The target was a bacterial transcriptional regulator, with this sequence: MRNLAPVLQCDPNDHVDTTAVARVQQSLPDIRTLTRMSEIFAALGDATRLRLLLALSHQPLCVHELSEVLGVSVSAVSHQLRTLKMLRLVTAQRAGKRVYYSLDDAHVHHLIEQGLQHALER

The starting design was a 68-residue minibinder: DLRELQERVFDEGDPEGFIELFRRLQREAESGGSSELSEEERRELLYRLRRAWFRFRREESRARRRAR

Predicted structure:
């Protein structure tokens, strides 16, 4: 009878590189940062919010334009924008008589683009 | 005029100019471009435009925080 213990993880793992572990532990952000990251990714896990963020990745848009692009009511867009603004994923800028929304910064723009690119390459 | 629009955006930081230039570049991408810009030039200008927009927005946000 063959011994399958090593293949099936019957071998206890005593070889922990404690120096590597300590370096990784020191590189991890604090719990406040991890919580904010968790909230951001939870917000991104919604297809409607992703459609809104992707639309804004092309150019700044006002609420009515977003309503037309997404095919949903102005009220629904405004509600989503409020949530995304609280998470600092989008921001507003007055230009003339209108308020335009855009992605909050280049980091958010890069995050959205990389997520799309990864999804498309499969 | 595309040249004047670029000056309003990159030299003066005009918010309406930013919006107008975004719209101009999007229209050119959809129509296959204009005689004023090649596809490569359009993409490079769009990249520059985005970076300038985010920088402008960051500076506006900082100014509001300092004014409080």
């Amino acid at each position: 009878m063959r011994n399958l213990a090593p293949v099936l993880q019957c071998d206890p793992n005593d070889h922990v590189d404690t120096t590597a572990v300590a370096r990784v532990q020191q590189s991890l952000p604090d719990i406040r940062t991890l919580t904010r990251m968790s909230e951001i990714f939870a917000a991104l896990g919604d297809a409607t919010r992703l459609r809104l963020l992707l639309a804004l990745s092309h150019q700044p848009l006002c609420v009515h334009e977003l309503s037309e692009v997404l095919g949903v009511s102005v009220s629904a867009v405004s509600h989503q924008l409020r949530t995304l603004k609280m998470l600092r994923l989008v921001t507003a800028q007055r230009a003339g008589k209108r308020v335009y929304y855009s992605l909050d910064d280049a980091h958010v723009h890069h995050l959205i683009e990389q997520g799309l690119q990864h999804a498309l390459e499969r | 005029d595309l040249r004047e629009l670029q000056e309003r955006v990159f030299d003066e930081g005009d918010p309406e100019g930013f919006i107008e230039l975004f719209r101009r570049l999007q229209r050119e991408a959809e129509s296959g471009g204009s005689s004023e810009l090649s596809e490569e030039e359009r993409r490079e200008l769009l990249y520059r435009l985005r970076r300038a927009w985010f920088r402008f927005r960051r500076e506006e946000s900082r100014a509001r925080r300092r004014a409080r």

All structures and outcomes described here were predicted by computer, and none was checked by experiment.

With the binder replacements Q to E at position 26, F to S at 56 and E to Q at 60, the predicted interface was about as strong as before. S56 gave up most of the ring's contact with target Q93, while Q60 moved against that residue and E26 settled against target Q59. These shifts may have offset one another, and the starting design was kept.

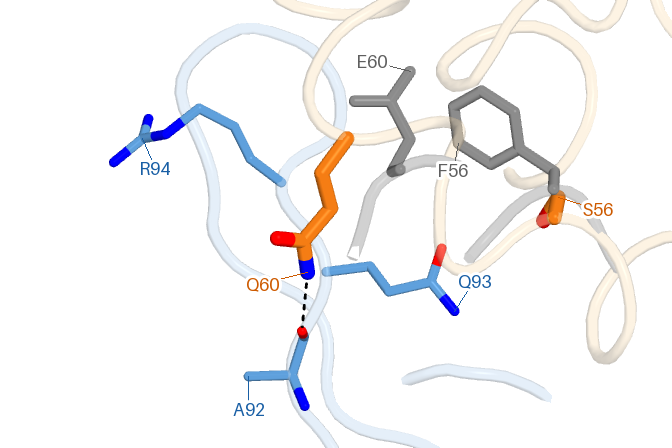
E to Q at 60 and F to S at 56 near target Q93, with the old binder overlaid on the new pose, old side chains gray, new ones orange and target residues blue. These views use one predicted model apiece and draw its polar contacts as dashes; the description keeps to bonds found in a majority of the models.

Swapped into the starting design, P to I at position 15, I to L at 19 and F to R at 22 impaired predicted binding. The variant could not be placed reliably on the target. The original residues, all on the binder's second helix, had covered target A95, P60, Y100 and Q59, so a disturbed, largely nonpolar fit was a plausible cause.

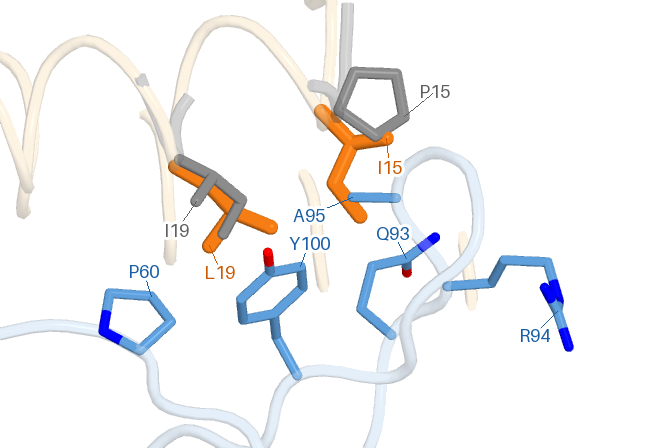
P to I at 15 and I to L at 19, overlaid on the earlier pose near target P60, A95 and Y100.

For the variant with Q to K at position 6, R to T at 57 and E to Q at 60, binding was expected to be much stronger. On the third helix, T57 lost arginine's hydrogen bond to target T91 but still lay against T91 and Q93. Q60 only grazed Q93, and K6 made no lasting contact. Elsewhere, binder Q26 met target Q59, and binder R65 approached the similarly charged target R88. These contacts did not explain so large a gain. The variant became the best design so far.

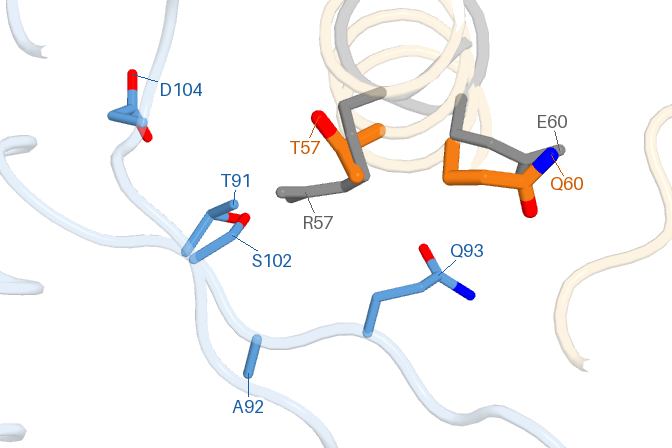
R to T at 57 and E to Q at 60 beside target T91 and Q93.

Next came E to P at position 16, I to A at 19 and R to Q at 65, probably a far looser binder than the best design so far. Its position on the target was uncertain. Proline may have distorted the helix where E16 met target A95 and G96, and alanine offered less surface for target P60 and Y100. Removing the positive charge near target R88 did not rescue it.

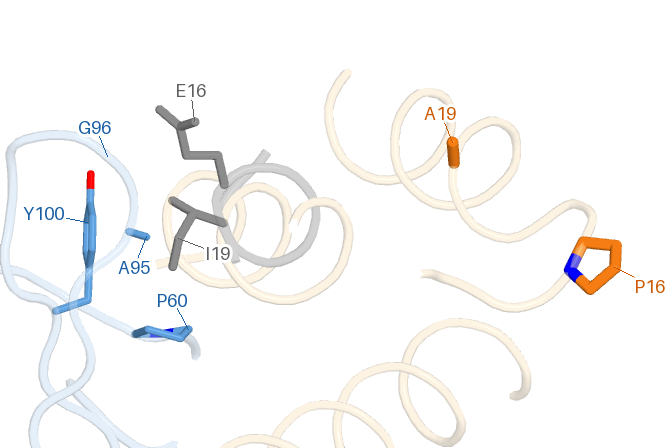
I to A at 19 and E to P at 16, overlaid on the earlier pose near target P60, A95, G96 and Y100.

Introducing P to E at position 15, R to L at 23 and R to H at 65 gave much looser predicted binding, with no dependable arrangement of the complex. Binder R23 had hydrogen-bonded to target Q59 and the P60 backbone and formed a salt bridge with target E65. Leucine could do none of this, although charge at 15, beside target A95, may also have hurt.

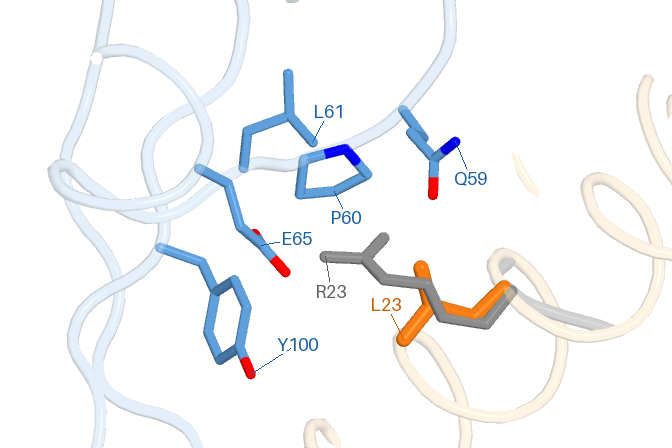
R to L at 23, overlaid on the earlier pose near target Q59, P60 and E65.

Together, E to S at position 16, F to Y at 22 and F to N at 56 made the binder far less sticky in the model. No clear binding mode emerged. Tyrosine added a hydroxyl where F22 had rested on target Q59 and P60, and the smaller residues offered less surface to target A95, G96 and Q93. Their separate effects were unresolved.

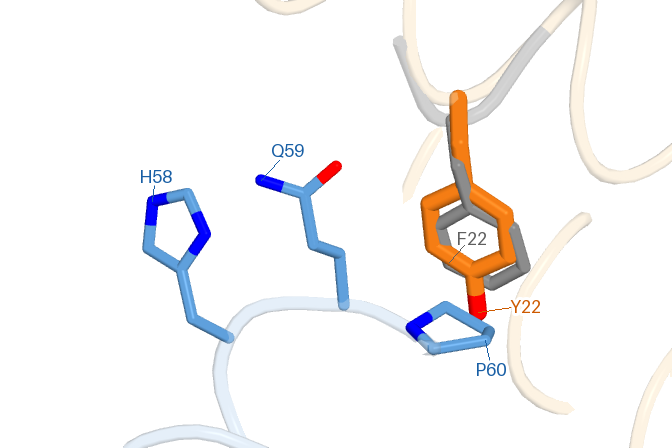
F to Y at 22 beside target H58, Q59 and P60.

Under R to E at position 50, F to K at 54 and T to A at 57, the predicted interface became much weaker and its geometry uncertain. Binder R50 had hydrogen-bonded to target H109, while F54 had spread across target L103, D104, D105, A106 and H109. Lysine might seem suited to those aspartates, but it lacked the ring's broad face. Alanine also offered less to target T91 and Q93.

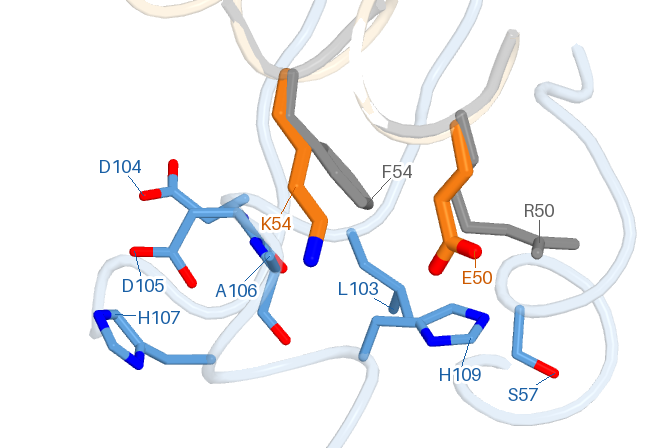
F to K at 54 and R to E at 50, overlaid on the earlier pose near target D104, D105 and H109.

Placed in the best design so far, F to Y at position 22, F to L at 54 and Q to L at 60 sharply reduced predicted binding. The complex could not be modelled with confidence. Binder Q60 had hardly reached target Q93, so suspicion fell more on the two phenylalanine sites, where the ring either gained a polar group or was lost.

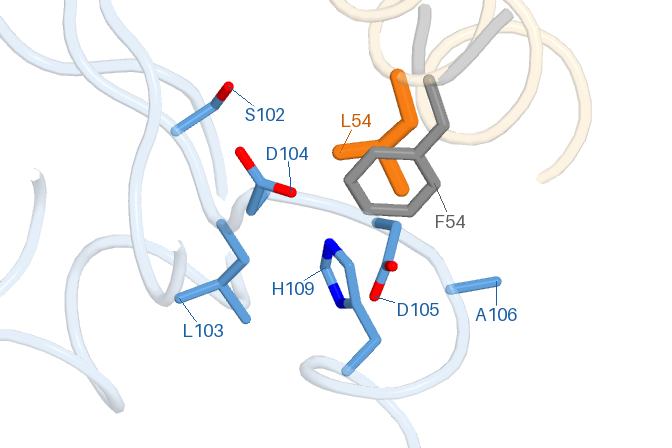
F to L at 54 beside target L103, D104, D105, A106 and H109.

For E to L at position 16, R to N at 50 and Q to N at 60, the expectation was weaker binding. L16 kept the contacts with target A95 and G96, and N60 gained a hydrogen bond to target Q93. The short N50, however, lost the hydrogen bond to target H109 and scarcely reached it, suggesting that length mattered there.

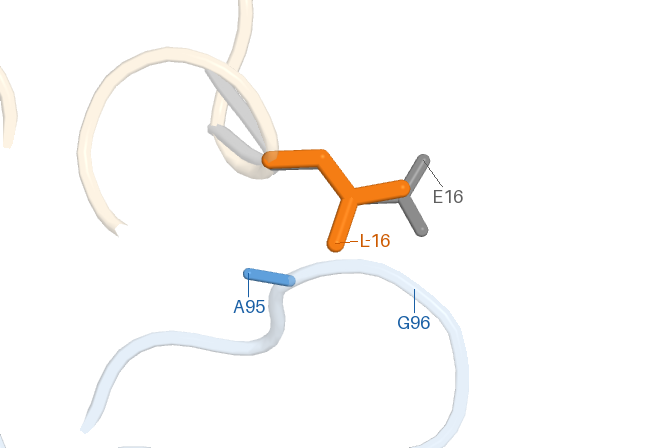
E to L at 16 beside target A95 and G96.

The variant with E to D at position 16, R to H at 23 and F to L at 54 was probably far looser, and no trustworthy placement was found. Aspartate kept the charge at 16 with less reach toward target A95 and G96. Histidine was unlikely to span target Q59, P60 and E65 as arginine had, and leucine again removed the ring at 54.

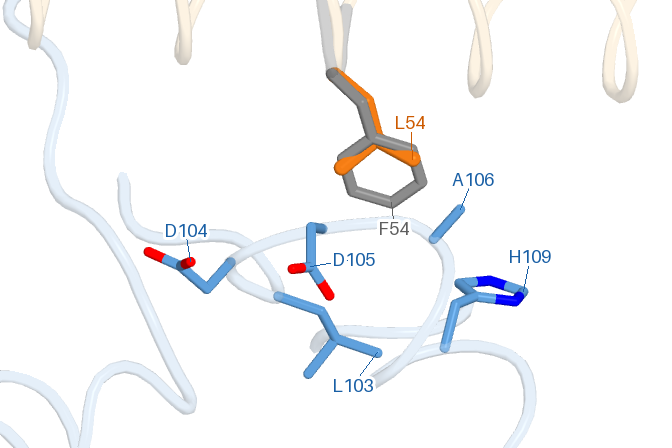
F to L at 54 near target D104, D105, A106 and H109.

Bringing in F to D at position 22, F to H at 54 and F to L at 56 led to much looser computed binding, with the docking unresolved. Aspartate put a charge where a nonpolar ring had met target P60. Histidine kept a ring at 54, though a smaller, more polar one, and leucine changed the surface facing target Q93.

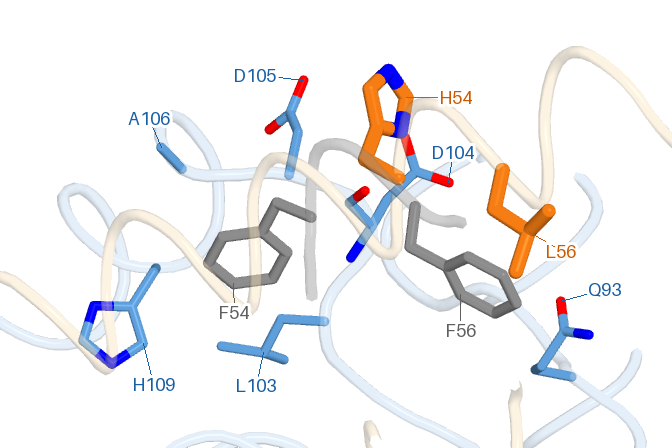
F to H at 54 and F to L at 56 near target Q93, D105 and H109.

R to S at position 23, F to V at 56 and Q to H at 60 left the binder predicted to be much less sticky. Its orientation was unreliable. Serine was presumably too short for arginine's bonds to target Q59, P60 and E65, while the other replacements both altered the area facing target Q93.

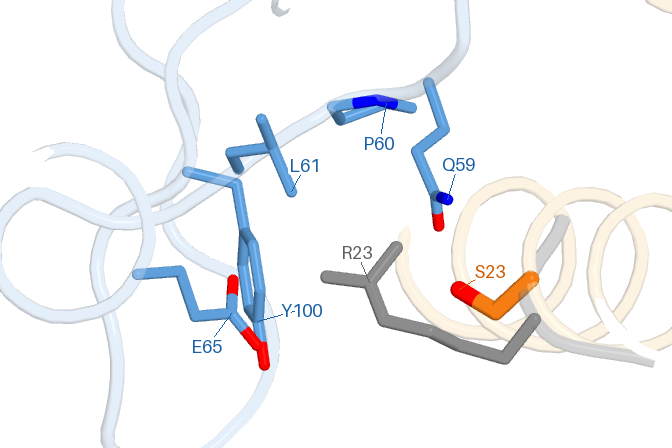
R to S at 23, overlaid on the earlier pose near target Q59, P60 and E65.

With Q to K at position 26, F to G at 54 and F to Y at 56, the modelled interface was far weaker. Y56 still lay against target Q93, but K26 only brushed target Q59, and binder R23 shifted from Q59 and P60 toward target Y100 and R98. G54 lost all of phenylalanine's stable contacts, the likeliest cause, especially as glycine also tends to destabilize helices.

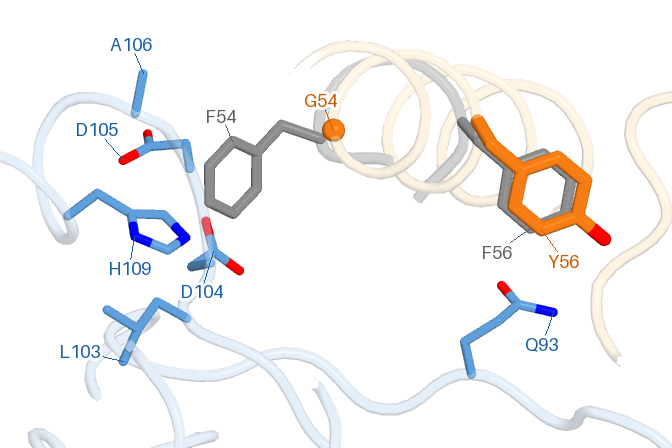
F to G at 54 and F to Y at 56 near target Q93, D105 and H109.

Swapping in E to A at position 30, R to W at 50 and F to Q at 56 greatly impaired predicted binding. W50 traded the hydrogen bond to target H109 for broader contact with target Q59, P60 and H109. Meanwhile, Q56 made only glancing contact with target Q93, binder R23 lost its hydrogen bond to Q59, and binder F54 left target L103. Position 30 stayed clear of the target. No single cause stood out.

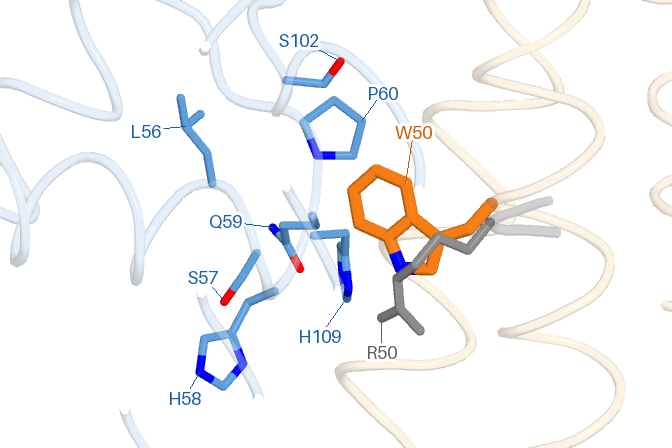
R to W at 50 beside target Q59, P60 and H109.

For K to M at position 6, R to S at 51 and F to P at 54, much weaker binding was expected, and no credible complex appeared. Neither K6 nor R51 had held the target steadily. That pointed toward P54, which removed the ring covering target L103 to A106 and H109 and could have kinked the third helix.

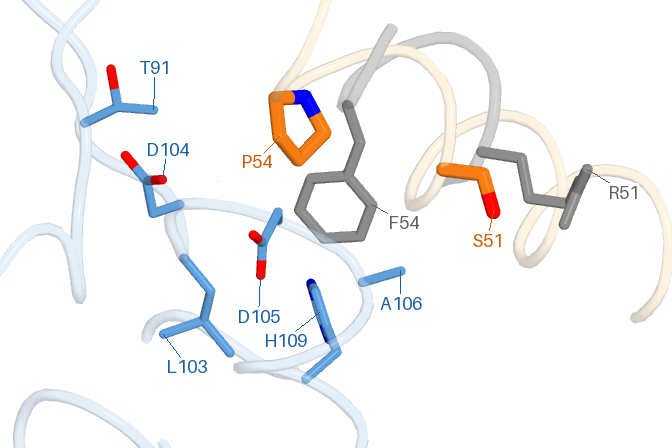
F to P at 54 and R to S at 51 near target T91, D105 and H109.

Then came Q to E at position 26, L to K at 46 and R to W at 50, probably a tighter binder. E26 extended its contact from target Q59 to H58, and K46 hydrogen-bonded to the H58 backbone, which leucine had not engaged. W50 covered target S57, Q59, P60 and H109. Binder R23 left Q59 and P60 to hydrogen-bond with target Y100, near the like charge of target R98. Wider coverage of this loop plausibly helped, but E26 and W50 had each appeared earlier without a gain, so the credit belonged to the combination. It became the best design so far.

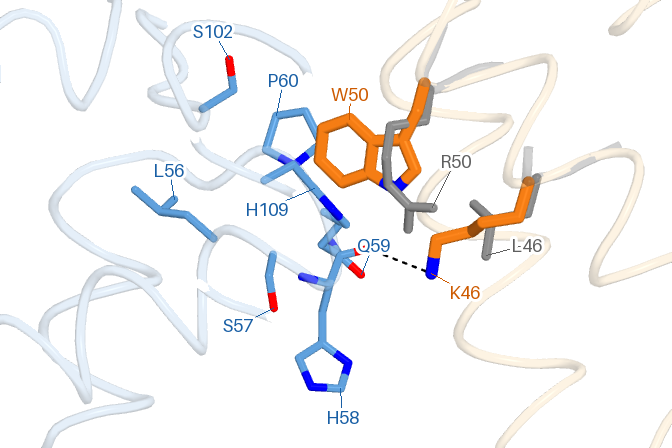
R to W at 50 and L to K at 46 beside target S57, H58, Q59, P60 and H109.

Introducing E to R at position 26, W to R at 50 and F to T at 54 produced far looser predicted binding. R26 hydrogen-bonded to target Q59, and R50 formed a salt bridge with target E113. Those bonds apparently could not make up for the lost aromatic surface: R50 no longer covered target S57, Q59 or P60, and T54 merely skimmed target D104 and D105.

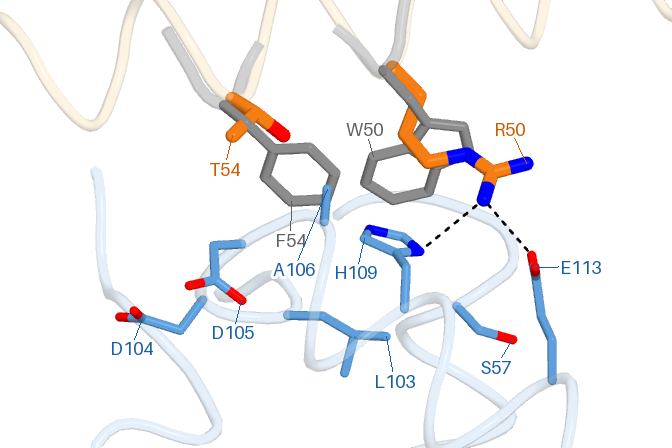
W to R at 50 and F to T at 54 near target D104, D105, H109 and E113.

E to D at position 26, K to P at 46 and F to L at 54 rendered the binder far less sticky in the prediction, with no convincing placement. Proline could not supply lysine's hydrogen bond to target H58, and aspartate had less reach toward H58 and Q59. As before, leucine at 54 accompanied a large loss.

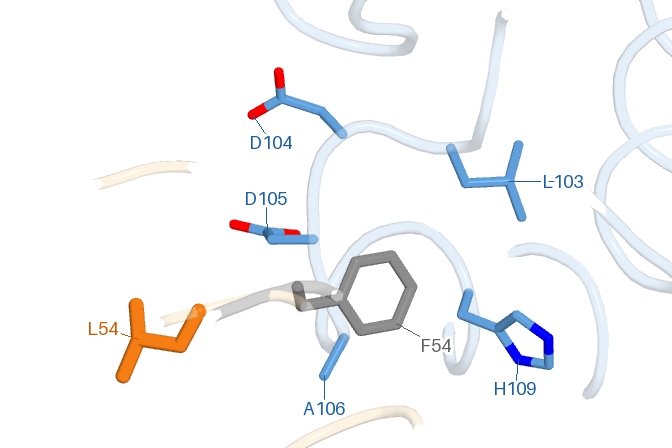
F to L at 54, overlaid on the earlier pose near target D104, D105, A106 and H109.

Under I to V at position 19, F to I at 54 and F to Q at 56, the computed interface became much weaker. V19 kept target Y100 but lost P60, and I54 touched only target D105. Q56 gained a hydrogen bond to target Q93, and binder R23 returned to Q59 and P60, but these seemingly did not offset the thinner packing.

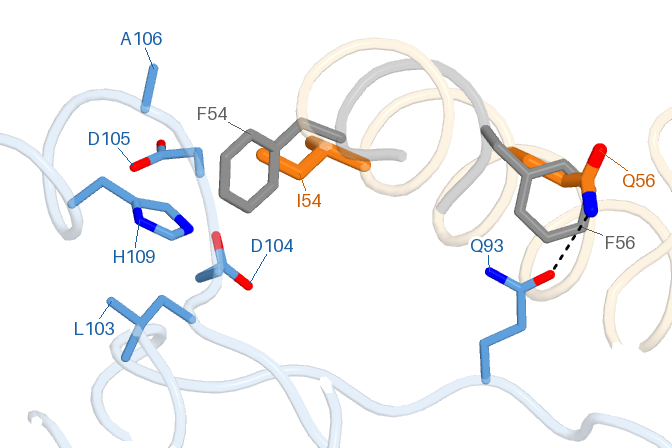
F to I at 54 and F to Q at 56 near target Q93 and D105.

The best design overall carried K6, E26, K46, W50, T57 and Q60. It had a confidently modelled interface and was predicted to bind far better than the starting design.

Its sequence was: DLRELKERVFDEGDPEGFIELFRRLEREAESGGSSELSEEERRELKYRLWRAWFRFTREQSRARRRAR

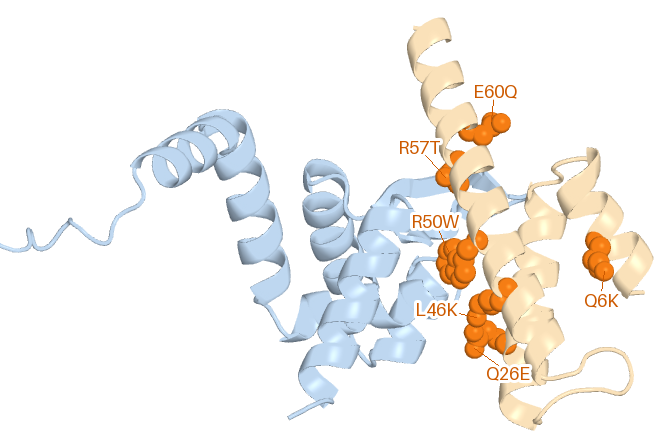
The final complex, with the target pale blue, the binder pale orange and side chains that differ from the start as orange spheres.

The predictions favored broad aromatic contact from the binder's third helix. F54 covered target D104, D105, A106 and H109, and every variant replacing it fared far worse, although always with other replacements present. W53, never varied, lay against target P60 and Q93 and hydrogen-bonded to S102. W50 was favored alongside E26 and K46, together covering target S57 to P60. Binder F56, T57 and Q60 met target Q93, with serine tolerated at 56 in one combination, and binder R58 formed a salt bridge with target D105.

On the second helix, the predictions favored keeping P15 and E16 against the target's A95 and G96, nonpolar I19 and F22 around target P60, and the long, hydrogen-bonding R23. They argued against shrinking these side chains, putting charge at 22, adding proline within the contacting helices, or giving up aromatic coverage for an isolated polar bond.